The target is a bacterial type II toxin-antitoxin system RelE/ParE family toxin.

Target sequence: MFEVIYNKQAERALLKLPDNLAKRIRKKMRIIAQNPYGHHNNVTKLKDRPGYRLRVGDWRVIYKILDGQVCILVVKIAPRGSVYR

Starting nanobody, numbered sequentially along its chain: QVQLQESGGGLVQAGGSLRLSCAASGRTDDIVIVGWYRQAPGKEREFVATIFITGRTKYADSVKGRFTISRDNAKNTVYLQMNSLKPEDTAVYYCAAVDVWDPKGGGERPEEYGYWGQGTQVTVSS

This is the structural model for those sequences.
């Protein structure tokens, strides 16, 4: 099972969200970590860079799968339209 | 961009200890692997130790039990504690880092690293 790690930006973003939404994001990330390359609803591969985007309501979760470290790193959590970059 | 600066090198007698520091600056939130490499004159650059974002570590066989890699996230600094030093540890020691957007493997091959420091000399006298 892959470990889910949130970088500093992602942790700060989760702290600003309503508790229920933050819990949903963490739960969906744990489900993804059980089978990172499997099919997951609301997950798409990023167009212009390696990595993935998970949609949760109006929010986007950008993450990378780090096989060599057996982890998923969440690199950004932001509202739609502001997640680019 | 990420900049890496090594410090802590110097001359030490065999059996002695040194602690190297690798201070990172710039866009450090996306660093996922930090490693130490060394290069003695006339030799290829050699893997020493790696620390992953998960906290896991790897060591070359030649340094296991003597060297310890660690990280202080508050200071954006990675350390290499080198104990029981031998003359064969004499080399320029380089710090290197992998950005999450450029990962190419498990952090043991130098070509997997996109950022490099300028190196610090460690000399162990017999």
């Amino acid at each position: 099972m892959f470990e889910v790690i949130y970088n500093k930006q992602a942790e700060r973003a989760l702290l600003k969200l309503p508790d229920n939404l933050a819990k949903r994001i963490r739960k969906k990330m744990r489900i993804i970590a059980q089978n990172p390359y499997g099919h997951h609803n609301n997950v798409t591969k990023l167009k212009d860079r390696p990595g993935y985007r998970l949609r949760v309501g109006d929010w986007r979760v950008i993450y990378k799968i780090l096989d060599g470290q057996v982890c998923i790193l969440v690199v950004k959590i932001a509202p739609r339209g502001s997640v680019y970059r | 961009q990420v900049q890496l600066q090594e410090s802590g090198g110097g001359l030490v007698q065999a059996g002695g200890s040194l602690r190297l520091s690798c201070a990172a600056s710039g866009r450090t939130d996306d660093i996922v692997i930090v490693g130490w490499y060394r290069q003695a004159p006339g030799k290829e650059r050699e893997f020493v130790a790696t620390i992953f974002i998960t906290g896991r570590t790897k060591y070359a066989d030649s340094v296991k039990g003597r060297f310890t890699i660690s990280r202080d996230n508050a200071k954006n600094t990675v350390y290499l504690q080198m104990n029981s030093l031998k003359p064969e540890d004499t080399a320029v020691y380089y710090c290197a880092a992998v950005d999450v957007w450029d990962p190419k493997g498990g952090g043991e091959r130098p070509e997997e690293y996109g950022y490099w420091g300028q190196g610090t000399q460690v000399t162990v006298s017999s």

All structures here are computed models of the nanobody with its target, and all binding outcomes are predictions drawn from them, not measurements.

The first design, F52K/I53L in CDR2, is predicted to impair binding relative to the starting nanobody, our initial baseline. Originally, F52 rests against target Q69, while I53 meets the target's hydrophobic I5 and L73 and makes a backbone hydrogen bond to Q69. The variant cannot be placed reliably, so its contacts are unknown. The baseline stays the same.

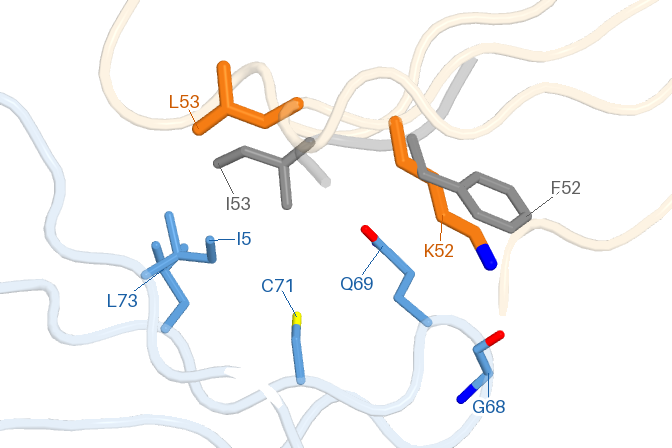
F52K/I53L is laid onto the baseline pose near target I5, Q69 and L73, with old side chains gray, new ones orange and target residues blue. Here and below, any dashes link polar atoms that lie close in one sampled model; the description keeps to bonds found in a majority of the models.

I53Q/P103N is predicted to impair binding severely. P103 in CDR3 has no stable contact to lose, but the other change puts a polar amide where isoleucine meets target I5 and L73. That mismatch is a plausible cause, although the new pose is too uncertain to confirm it. Neither change is kept.

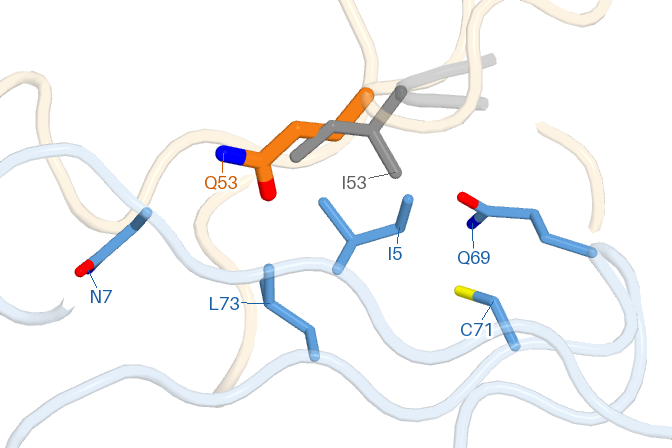
I53Q is shown with target I5, Q69 and L73.

With T54Y/R56Y in CDR2, the prediction is again greatly impaired binding. In the baseline, T54 sits against target C71 and R56 hydrogen-bonds to the backbone of target G68. Two bulky rings may not fit here, though no dependable pose is available to check. The design is dropped.

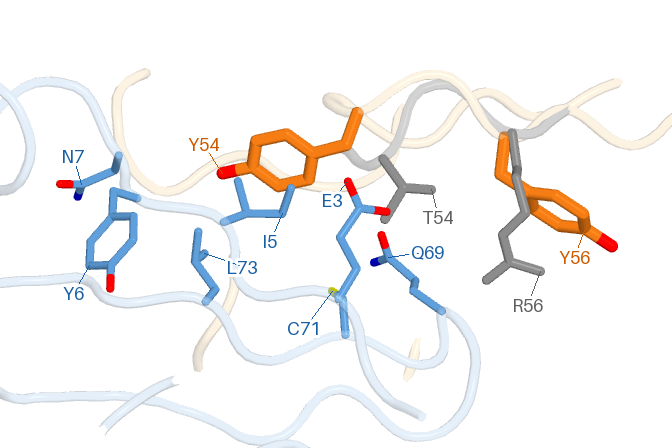
T54Y/R56Y is overlaid on the baseline pose beside target I5, Q69 and C71.

D29E/V100F is also predicted to impair binding sharply and is discarded. D29 in CDR1 only grazes target N7, K8 and Q9, whereas V100 in CDR3 lies against target K64 and L73, with a backbone hydrogen bond to K64. Phenylalanine might crowd this close approach to the target's strands, but the variant's placement is unresolved.

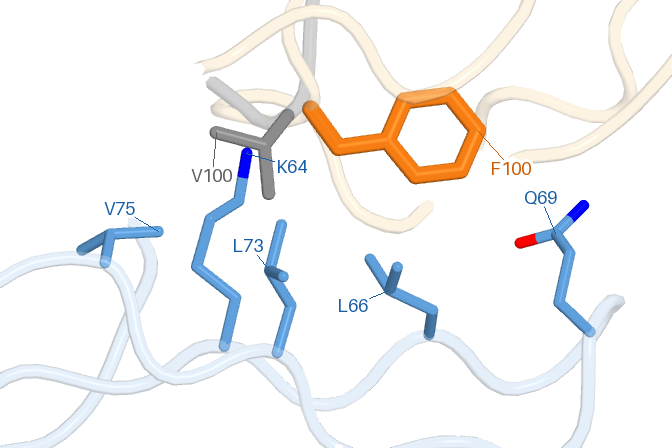
V100F appears beside target K64, L66, L73 and V75.

D102N/P103Y in CDR3 is predicted to improve binding greatly. Position 102 has no lasting contact before or after. Y103, unlike the proline, lies against target L66 and Q69 and hydrogen-bonds to the backbone of G68 and Q69. Tyrosine probably suits this spot because it offers both a ring for packing and a polar hydroxyl, although its effect is not isolated. Elsewhere, binder D29 gains a salt bridge to target R12, and binder V32 loses its backbone hydrogen bond to Q69. This design becomes the baseline.

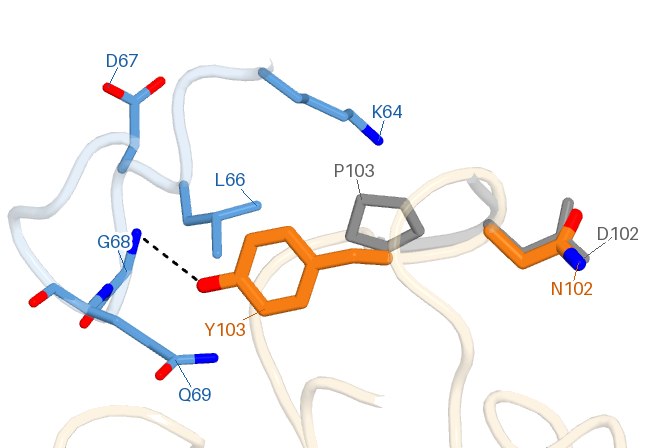
D102N/P103Y is shown with target K64, L66, G68 and Q69.

Adding F52W/N102I is predicted to impair binding. W52 meets target Q69 as phenylalanine does, and position 102 remains unengaged. Binder T54 gains a hydrogen bond to Q69 while I53 loses one, and packing is lost between T54 and target I5 and between W101 and target K64. The larger ring may shift the fit. Neither change is retained.

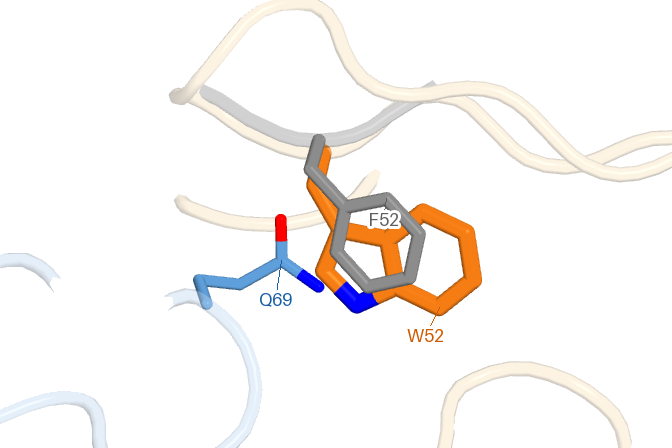
F52W is drawn next to target Q69.

I33A/V98I, in CDR1 and CDR3, is predicted to improve binding. I33 only brushes target Q69, and neither A33 nor either residue at 98 contacts the target consistently, so the effect may come indirectly through loop shape. Binder I53 now reaches target L66, and T54 both packs against and hydrogen-bonds to Q69. In exchange, D29 loses its salt bridge, I53 its backbone hydrogen bond and T54 its contact with target I5. Both changes enter the baseline.

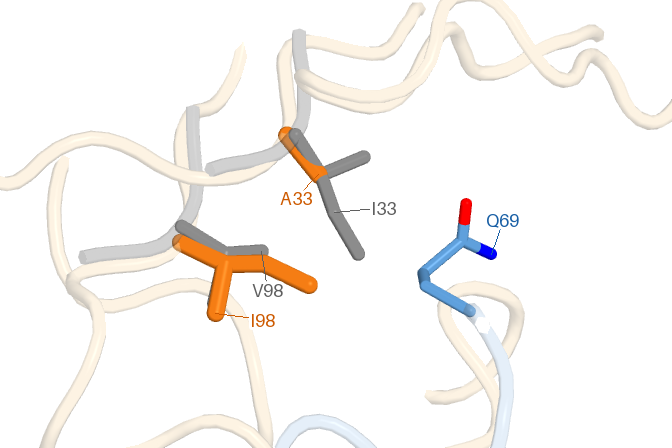
I33A/V98I is shown with target Q69.

D30F/T54Y is predicted to impair binding heavily against this baseline. In CDR1, D30 hydrogen-bonds to target N7, while F30 leans on target V75 instead. Y54 keeps threonine's partners and adds target I5, yet binder I53 loses I5, and both V32 and I53 lose target L66. A large residue may gain contacts at its neighbors' expense. The pair is set aside.

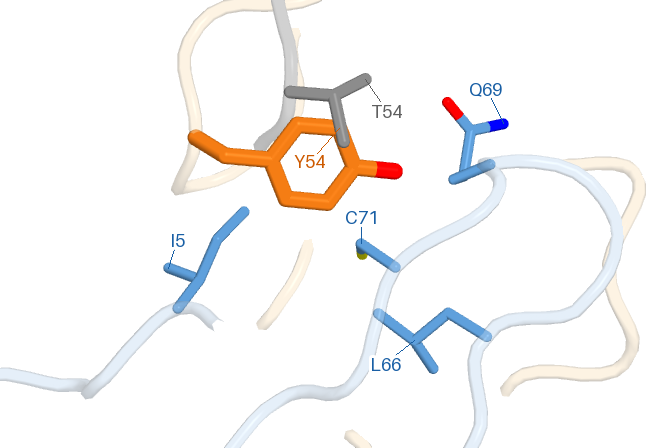
T54Y appears among target I5, L66, Q69 and C71.

For D29E/T54H, binding is predicted to be much impaired. Where D29 touches target N7, the longer E29 reaches K8 and Q9 and forms a salt bridge with R12. H54 still hydrogen-bonds to target Q69 but exchanges C71 for I5. Meanwhile, binder I53 leaves target L66 and Y103 loses its bonds to the target backbone, which may outweigh the new charge pair. The baseline stands.

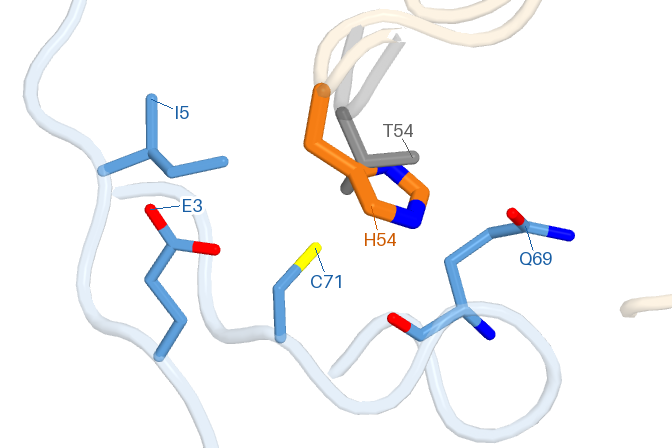
T54H is shown near target I5, Q69 and C71.

D30L/W101L is predicted to impair binding severely and is rejected. W101 in CDR3 spreads its broad ring across the target's loop residues L46, R49 and P50 and strand residues I62, K64 and V75. Leucine merely skims P50 and K64, suggesting that hydrophobicity without size is insufficient here. L30 also trades the hydrogen bond to target N7 for contact with V75.

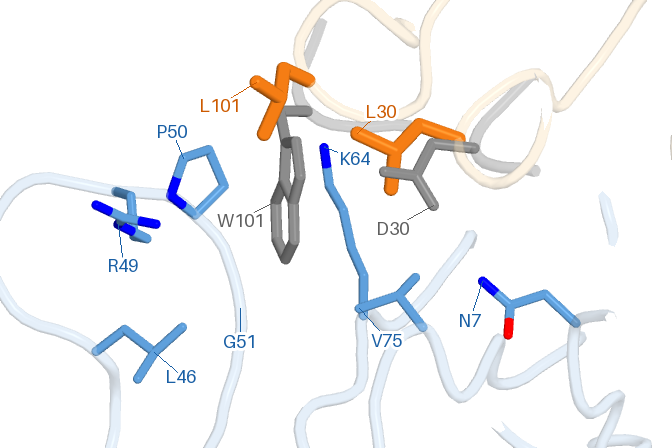
D30L/W101L is drawn with target N7, L46, R49, P50, K64 and V75.

Strongly impaired binding is predicted for D30W/F52H too. W30 gives up the hydrogen bond to target N7 and hardly reaches R49 and V75, while H52 stays against target Q69. Binder I53 loses target L66, and Y103 loses its bond to target G68. Tryptophan seems a poor replacement for the small polar aspartate, though histidine may contribute. Both changes are dropped.

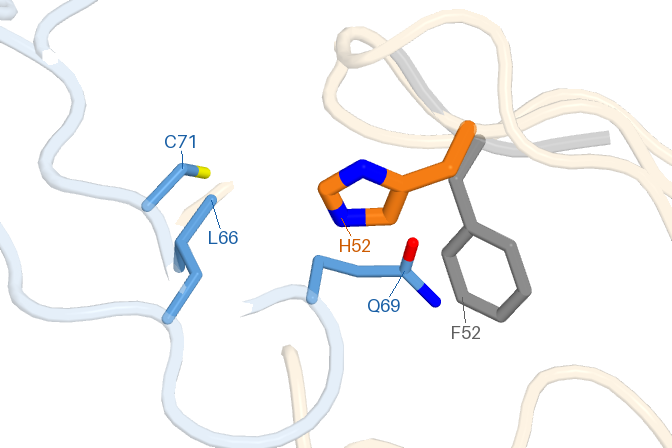
F52H appears with target L66, Q69 and C71.

D29F/N102K is predicted to impair binding and is not kept. F29 makes less contact with target N7 than aspartate does, and K102, like asparagine, finds no steady partner. The cost may lie in the surrounding losses: binder D30 no longer bonds to N7, I53 leaves target L66, and Y103 releases target G68.

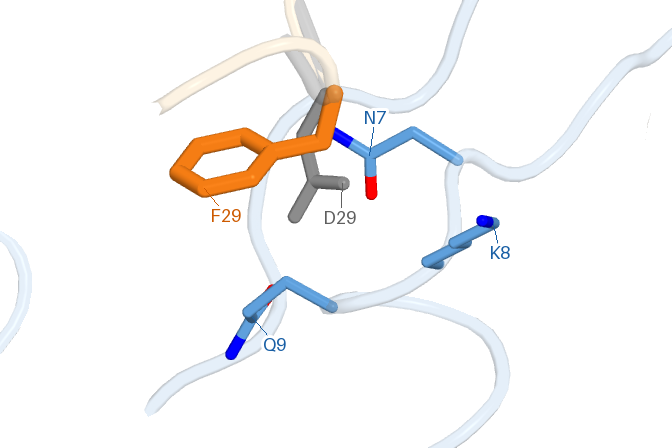
D29F is shown beside target N7, K8 and Q9.

The T54N/W101Y design is predicted to impair binding greatly. Tyrosine is aromatic, but of tryptophan's wide footprint it retains only target R49, again suggesting that ring area matters. N54 bonds to the backbone of target Q69 but lacks threonine's packing against Q69 and C71. Binder Y103 also loses its bonds to the target backbone. The baseline is unchanged.

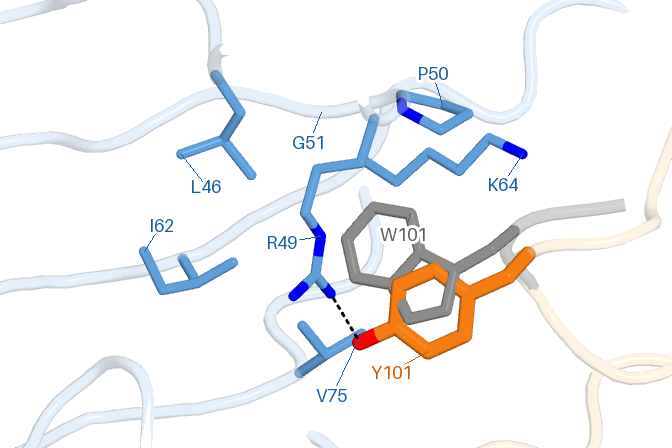
W101Y is drawn among target L46, R49, P50, I62, K64 and V75.

Leucine at both positions, T54L/W101L, is likewise predicted to impair binding severely. No trustworthy pose emerges, so only chemistry offers a guide: leucine lacks both the hydroxyl that T54 can offer target Q69 and the broad face of W101. The design is discarded.

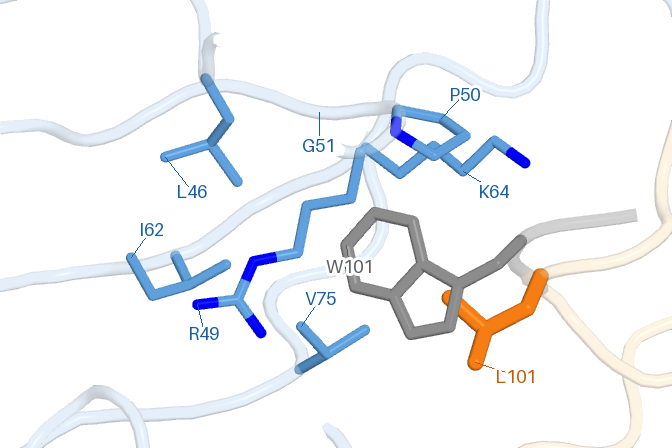
W101L is shown with target L46, R49, P50, I62, K64 and V75.

With D29Y/I98A, binding is predicted to be sharply impaired. Y29 contacts target K8 in place of N7, and position 98 still has no regular target partner. Hydrogen bonds rearrange: binder V32, I53 and Y103 gain bonds to target Q69, while T54 loses its own and D30 loses N7. Shrinking residue 98 may remove internal support for CDR3, but the contacts do not settle this. Neither change is kept.

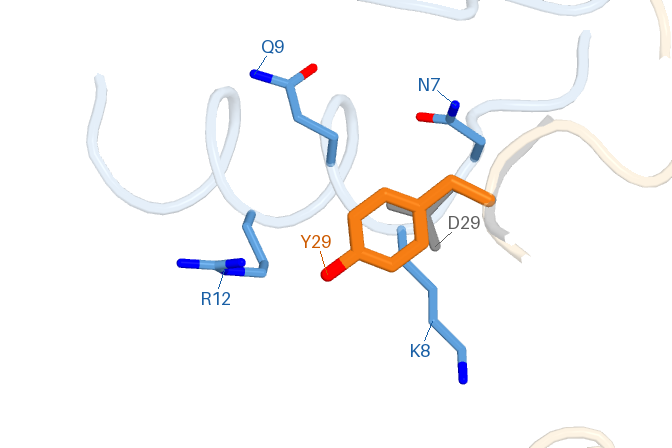
D29Y appears near target N7, K8, Q9 and R12.

T54N/Y103I is predicted to impair binding by a wide margin and is set aside. Isoleucine only grazes target K64, L66 and Q69, without tyrosine's hydrogen bonds to the target backbone. N54 touches target I5 and Q69 but gives up C71. Binder V32 and I53 also lose L66, so poorer coverage of that hydrophobic residue is a likely contributor.

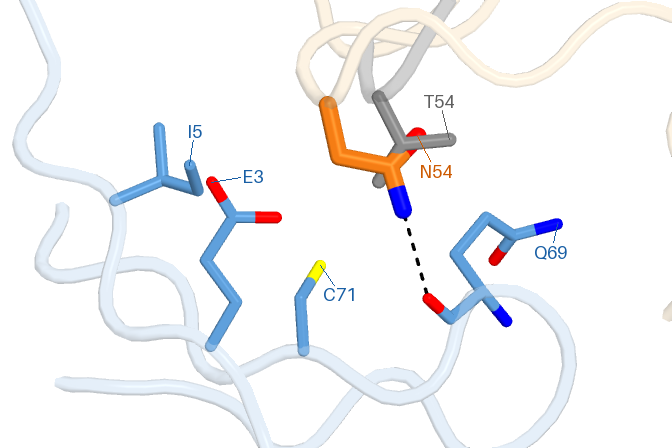
T54N is drawn beside target I5, Q69 and C71.

D29Y/K58N is predicted to impair binding. Here Y29 keeps target N7 and adds K8, while position 58 in CDR2 has no stable contact either way. These local contacts do not explain the result, though the loss of binder Y103's bonds to the backbone of target G68 and Q69 might. The baseline holds.

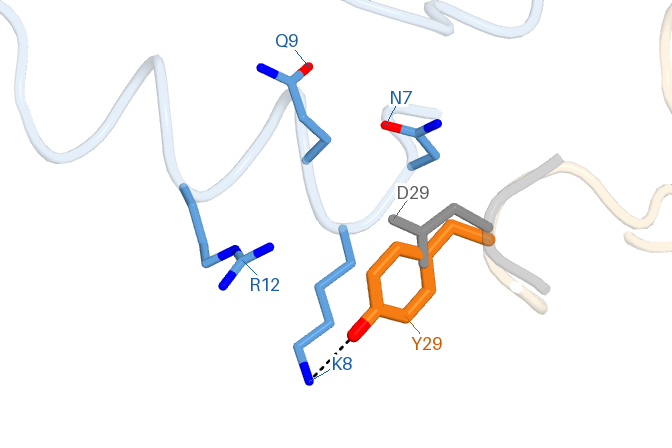
D29Y is shown alongside target N7, K8, Q9 and R12.

V32L/I53L, in CDR1 and CDR2, is predicted to impair binding greatly. L32 still meets target L66, whereas L53 keeps target I5 and L73 but swaps L66 for N7. Binder D29 regains its salt bridge, yet D30 loses N7, V100 loses its packing against target K64, and Y103 loses target G68. Since both changes preserve hydrophobicity, side-chain shape probably matters. Neither is carried forward.

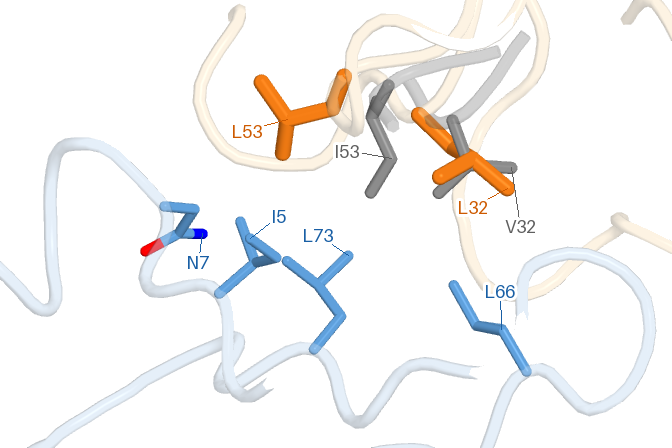
V32L/I53L appears with target I5, N7, L66 and L73.

R56K/Y103A is predicted to impair binding severely, leaving the baseline in place. R56 rests against target Q69, which lysine scarcely reaches. A103 makes only glancing contact with target K64 and L66 and lacks tyrosine's bonds to the G68 and Q69 backbone. Together with Y103I, this suggests that the tyrosine matters, although each comes with a second change.

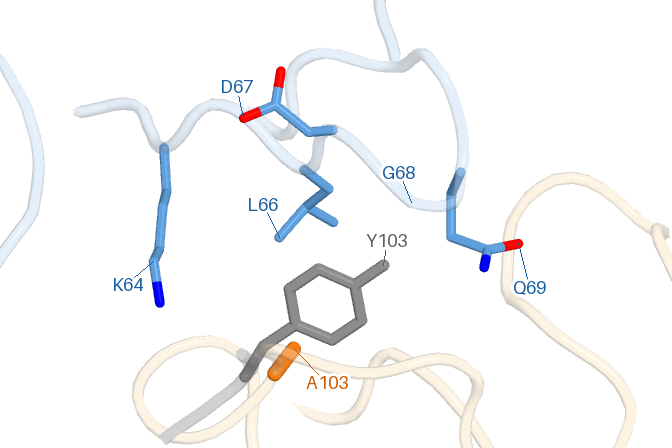
Y103A is drawn with target K64, L66, G68 and Q69.

The best design overall carries I33A/V98I/D102N/P103Y. It is predicted to improve binding greatly over the starting nanobody, with moderate confidence in the modeled interface.

Final sequence: QVQLQESGGGLVQAGGSLRLSCAASGRTDDIVAVGWYRQAPGKEREFVATIFITGRTKYADSVKGRFTISRDNAKNTVYLQMNSLKPEDTAVYYCAAIDVWNYKGGGERPEEYGYWGQGTQVTVSS

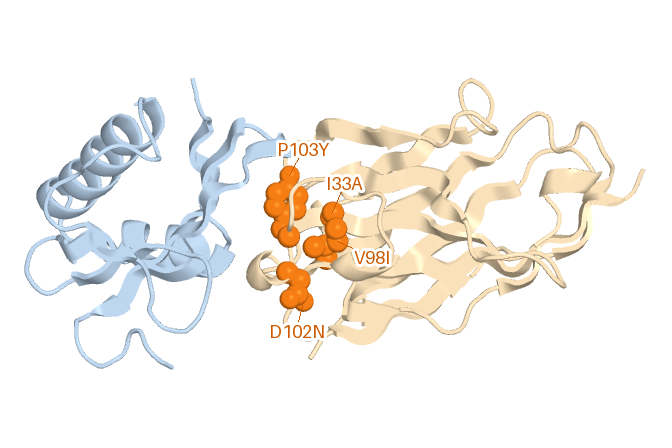
The whole final complex shows the target in pale blue and the binder in pale orange, with the I33A/V98I/D102N/P103Y side chains as orange spheres.

For this target, the predictions favor a binder that covers the hydrophobic strand surface and places hydrogen bonds around it. Because changes come in pairs, preferences at single positions are inferences. In CDR3, they point to a compact V100 against target K64, L73 and V75, a broad W101 spanning the strands and the loop around target R49, and Y103 to cover target L66 while bonding to the G68 and Q69 backbone.

In CDR2, the models favor the branched I53 on target I5, L66 and L73, the small, hydroxyl-bearing T54 at target Q69 and C71, and F52 and R56 against Q69. In CDR1, they favor aspartates at 29 and 30 beside target N7, and V32 on L66. Binder A33 and I98 are favored together despite having no steady target contact.

The predictions argue against enlarging binder positions 54 or 100, shrinking the aromatics at 101 or 103, reshaping I53, or putting large hydrophobic residues at 29 or 30. They also disfavor gaining a salt bridge to target R12 at the expense of packing on L66 and hydrogen bonds to the neighboring target backbone.